# Side-chain changes in a minibinder against a DUF4034 protein

The starting design is a helical minibinder of 84 residues, modelled with its first two helices against a DUF4034 domain-containing protein from Pseudomonadota. Nothing here was measured: all structures and outcomes are computed predictions.

Target sequence: MSYSTVIKVWPGEKSEEDEELRNGWGSGPVIWNDMAMKYLGLPAHQYMMKIDSLWPLANRLDIPYHHRAVLAMTYDRMYVKREHYALAADCIRKYLTDFPADDRYVNHWPRIAEIFESSPECPAIGLWLTSVCENPFLGEWDEETEDYKQPDWSRYWSLFDDLDASESGAA

Starting binder sequence: MTLQEFKDVLKAALDKTKAEPHMVLQMKEYILDLTETALDQGVIKSFIDMDELNEYMDDVANYDITETQIRLLKFLIKEIEENQ

From binder helix 1, Val9 rests on target His45, while Ala12 and Lys16 meet target Met49. From helix 2, Tyr30 lies against target Tyr47, Met48 and Met49 and hydrogen-bonds to the His45 backbone. Binder Met1, Thr37 and Gln41 gather around target Tyr105.

1. What does M1Q do at the binder's N-terminus? It is predicted to destabilize the complex greatly. Binder Met1 lies against target His45 and Tyr105 and makes a backbone hydrogen bond to the latter, whereas the variant cannot be placed reliably. A polar amide may suit these rings less well than a thioether.

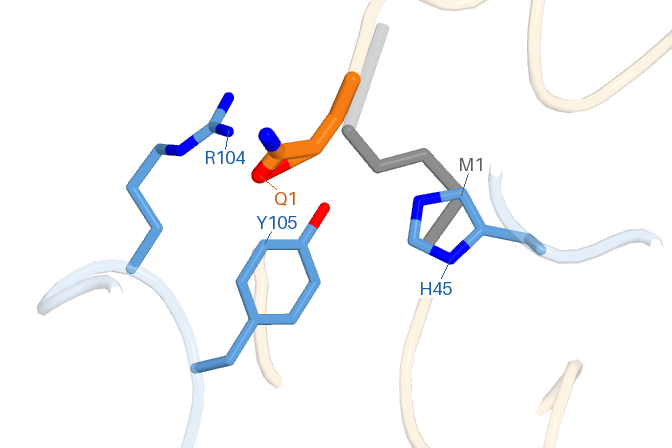
M1Q laid onto the earlier pose near target His45, Arg104 and Tyr105, with the old side chain gray, the new one orange and target residues blue. Throughout, dashed lines are the polar contacts of just the one model drawn; the text goes by what most predictions agree on, which may be fewer bonds.

2. How does Q26Y fare in helix 2? It is predicted to be neutral, so the starting design remains the current lead. Glutamine and tyrosine both merely graze target Met48, and the ring finds no new packing.

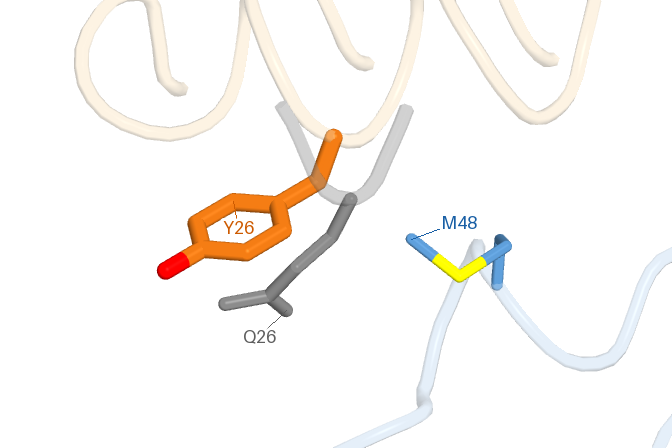
Q26Y beside target Met48.

3. What follows from V9A in helix 1? The variant comes out ahead in the prediction and becomes the current lead. Valine presses on target His45, while alanine only brushes His45, Gln46 and Met49. Binder Glu5 now reaches target Ala44 and His45, and binder Lys16 reaches target Met48, although some contacts with target Arg104 and Tyr105 disappear. The smaller side chain may let the helix settle differently.

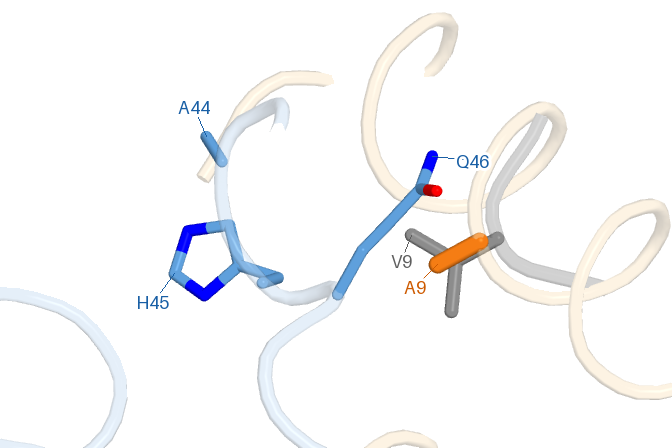
V9A with target Ala44, His45 and Gln46.

4. What if A9L is combined with Y30F? The predicted effect is strongly negative, and no dependable pose emerges. Phenylalanine lacks the hydroxyl with which binder Tyr30 can bond to the target His45 backbone, and leucine adds bulk where trimming helped. Either mutation could be responsible.

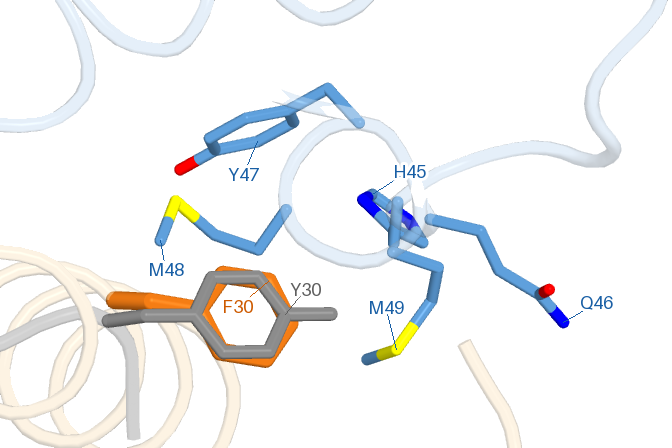
Y30F among target His45, Gln46, Tyr47, Met48 and Met49.

5. How do T37L in helix 2 and K45Q in a loop act together? They are predicted to be beneficial, and both join the current lead. Binder Thr37 touches target Trp25, whereas leucine spans Trp25 and Tyr105, plausibly a better match for two aromatic rings. Binder Met1 also regains its hydrogen bond to target Tyr105. Binder position 45 makes no lasting contact with either side chain, but its share cannot be separated out.

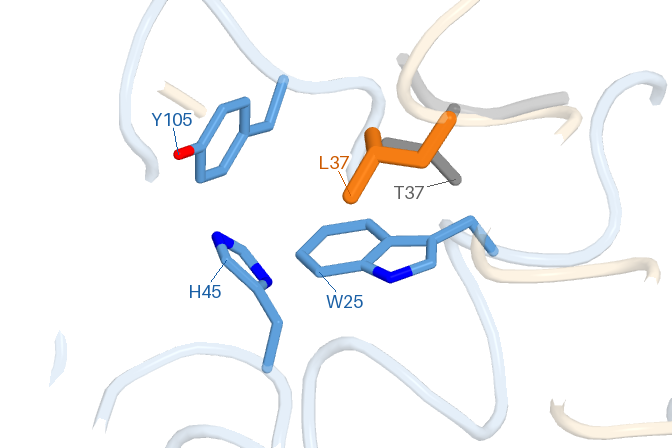
T37L near target Trp25, His45 and Tyr105.

6. What happens with Y30I? It is far inferior by the score. Isoleucine still meets target Tyr47 and Met48 but gives up Met49 and the hydrogen bond to the His45 backbone. This site probably needs tyrosine's reach, its hydroxyl, or both.

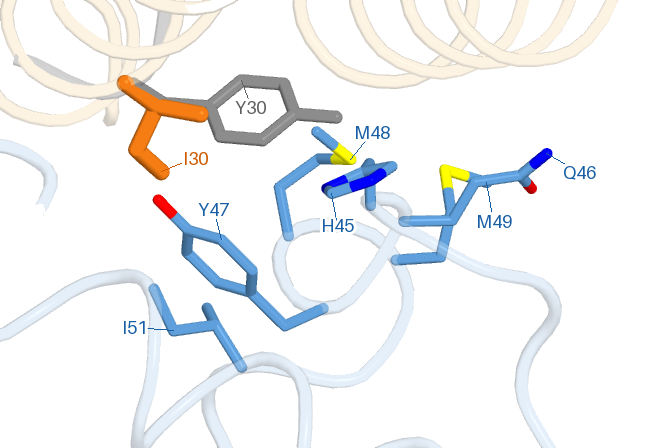
Y30I with target His45 through Met49 and Ile51.

7. How does the complex respond to L37F? The variant falls behind in the prediction. Phenylalanine keeps leucine's contacts with target Trp25 and Tyr105 and adds His45, while binder Glu29 leaves target Thr130. A rigid ring may fit among these residues less easily than an aliphatic chain.

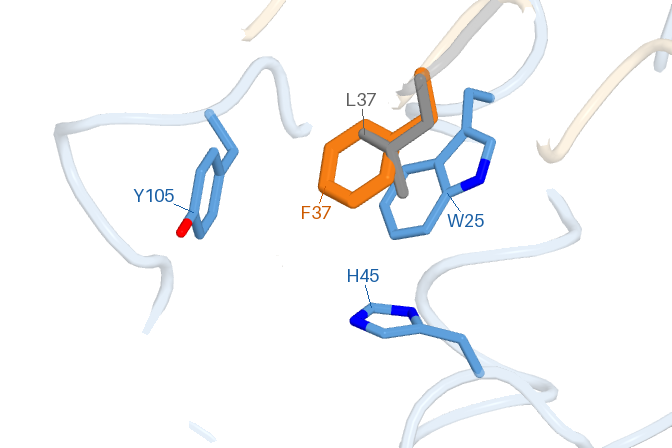
L37F beside target Trp25, His45 and Tyr105.

8. What is the effect of L10A in helix 1? It is predicted to be deleterious. Neither residue holds a contact with the target, so the cause is presumably indirect, perhaps looser packing within the binder. Elsewhere, binder Asp40 trades a hydrogen bond with target Asn23 for contact with target Trp25.

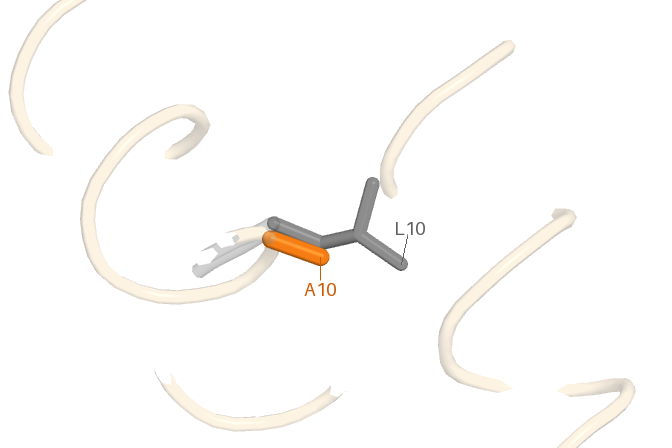
L10A, with no target residue near enough to draw.

9. What do L37M and Q41F do in helix 2? Together they are predicted to stabilize the complex, and the variant becomes the current lead. Binder position 37 keeps target Trp25 and exchanges Tyr105 for His45. Binder Gln41 rests on target Tyr105 and bonds to the Arg104 backbone, whereas phenylalanine drops that bond and covers both Trp25 and Tyr105. Binder Asp33 and Asp40 also close on target Trp25, so fuller burial of its indole may explain the joint gain.

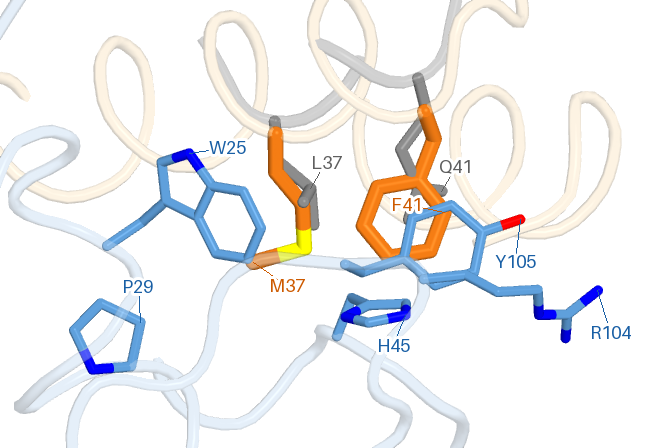
L37M and Q41F with target Trp25, Pro29, His45, Arg104 and Tyr105.

10. Where does M1T with Y30L stand? It comes out far behind in the prediction. Threonine loses binder Met1's contact with target His45. Leucine keeps target Tyr47 and Met48 but forfeits Met49 and the backbone hydrogen bond. The resemblance to Y30I points toward position 30, though M1T may contribute.

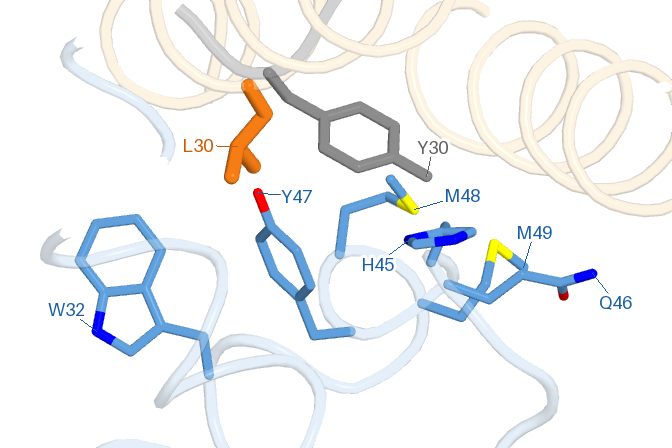
Y30L near target Trp32 and His45 through Met49.

11. What comes of pairing A13R with F41W? The pair is predicted to be severely deleterious, leaving the binder's placement uncertain. In the current lead, Ala13 of helix 1 skims target Met49, and binder Phe41 lies against target Trp25 and Tyr105. Both replacements are larger, so crowding at either site is possible.

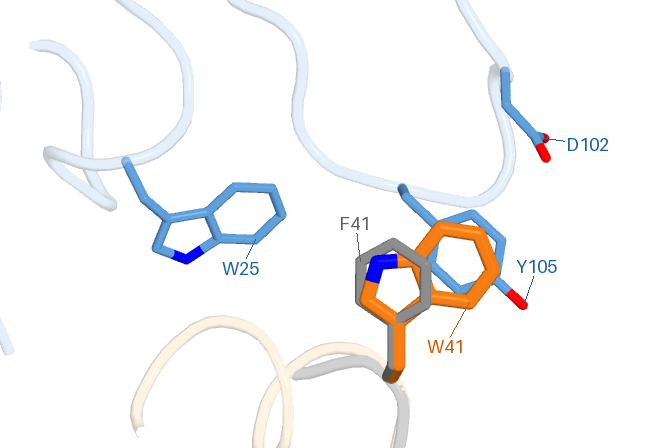
F41W laid onto the earlier pose beside target Trp25, Asp102 and Tyr105.

12. Does L32V in helix 2 make a difference? It is about level by the score and is not kept. Both side chains touch target Val132, which suggests that the shorter hydrophobic group suffices against this loop.

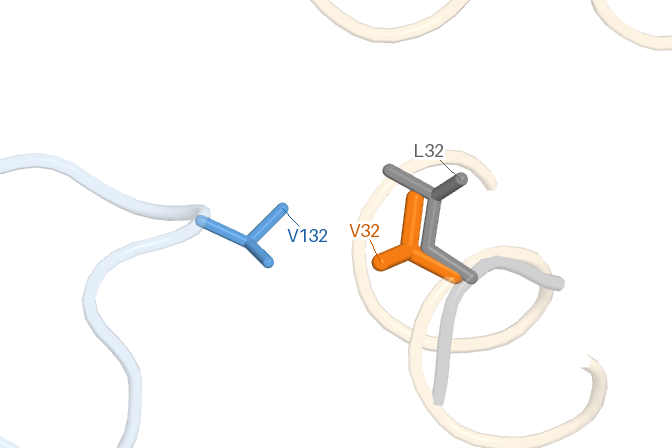
L32V next to target Val132.

13. How does D40L play out in helix 2? The predicted effect is negative and large. Leucine contacts target Trp25 as aspartate does, while binder Phe41 slips off that ring. These contacts alone do not explain so large a drop, and the charge or compact shape of aspartate may matter.

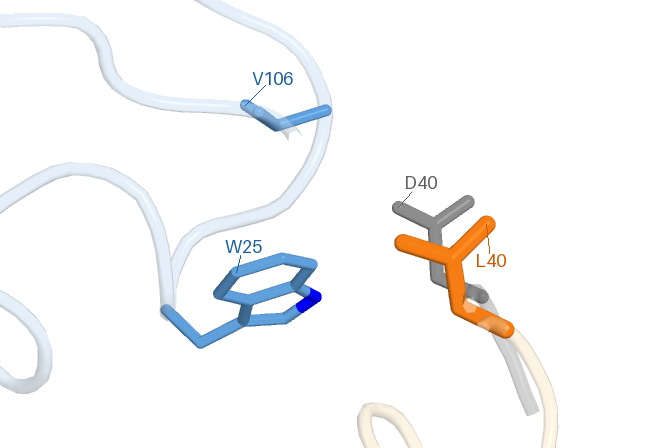
D40L with target Trp25 and Val106.

14. What about F41Q together with N83Y? The combination is predicted to be neutral, and the current lead stands. Glutamine keeps target Tyr105 but loses Trp25, while binder position 83, in helix 4, has no persistent target contact before or after. Phe41 thus seems dispensable, hinting that Met37 supplies much of the gain in variant 9.

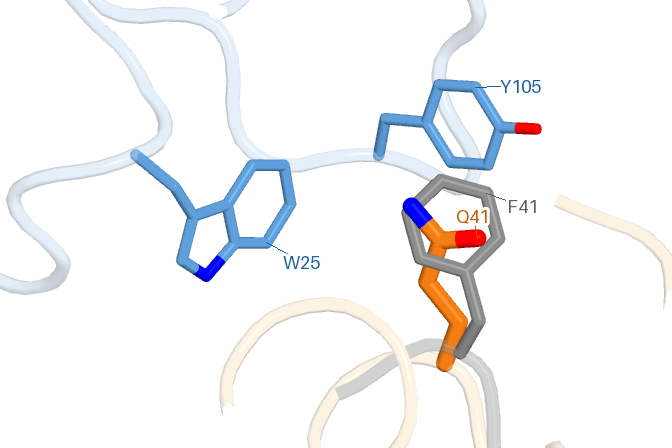
F41Q beside target Trp25 and Tyr105.

15. How do K16Y and F41L compare with the current lead? They come out roughly even in the prediction and are not adopted. Tyrosine in helix 1 keeps target Met49 but loses Met48, and leucine keeps target Tyr105 but loses Trp25. Added hydrogen bonds, from binder Met1 to target Tyr105 and binder Glu36 to target Asn23, may compensate.

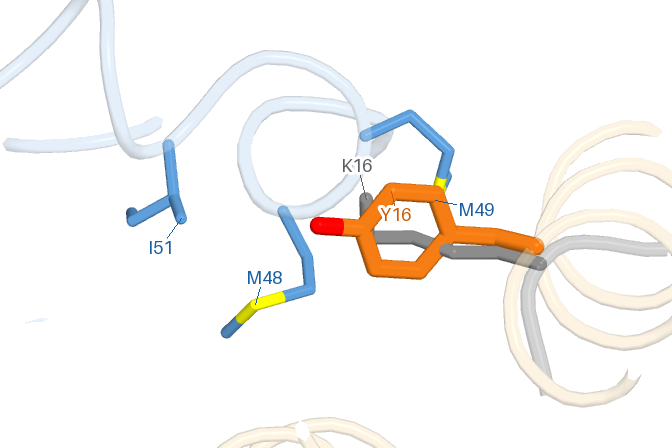
K16Y near target Met48, Met49 and Ile51.

The best design overall is variant 9, which is far superior to the start by the score. It differs from the start by V9A, T37M, Q41F and K45Q.

Final binder sequence: MTLQEFKDALKAALDKTKAEPHMVLQMKEYILDLTEMALDFGVIQSFIDMDELNEYMDDVANYDITETQIRLLKFLIKEIEENQ

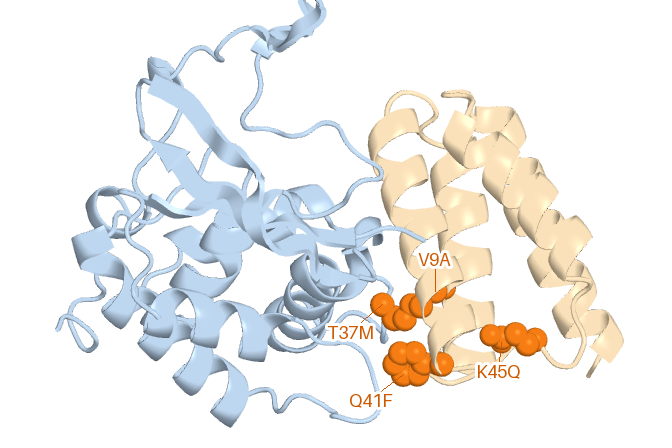
The whole final complex, with the target pale blue, the binder pale orange and the side chains that differ from the start as orange spheres.

Against this target, the predictions favor a binder that covers two patches. At the target's His45 to Met49 stretch, they favor tyrosine at binder position 30, combining broad packing with a hydrogen bond to the backbone. Every variant that replaces it falls far behind, although only Y30I tests the position alone. A small alanine is preferred at binder position 9, and methionine at position 1.

Around target Trp25 and Tyr105, the predictions favor a flexible hydrophobic side chain such as methionine at binder position 37, with aspartate at 40. Binder position 41 appears to accept phenylalanine, leucine or glutamine, and positions 16, 26 and 32 tolerate the replacements tried. The predictions argue against phenylalanine at 37, leucine at 40 and the bulky pairing of Arg13 with Trp41. They also favor keeping binder Leu10, even though it has no steady partner on the target.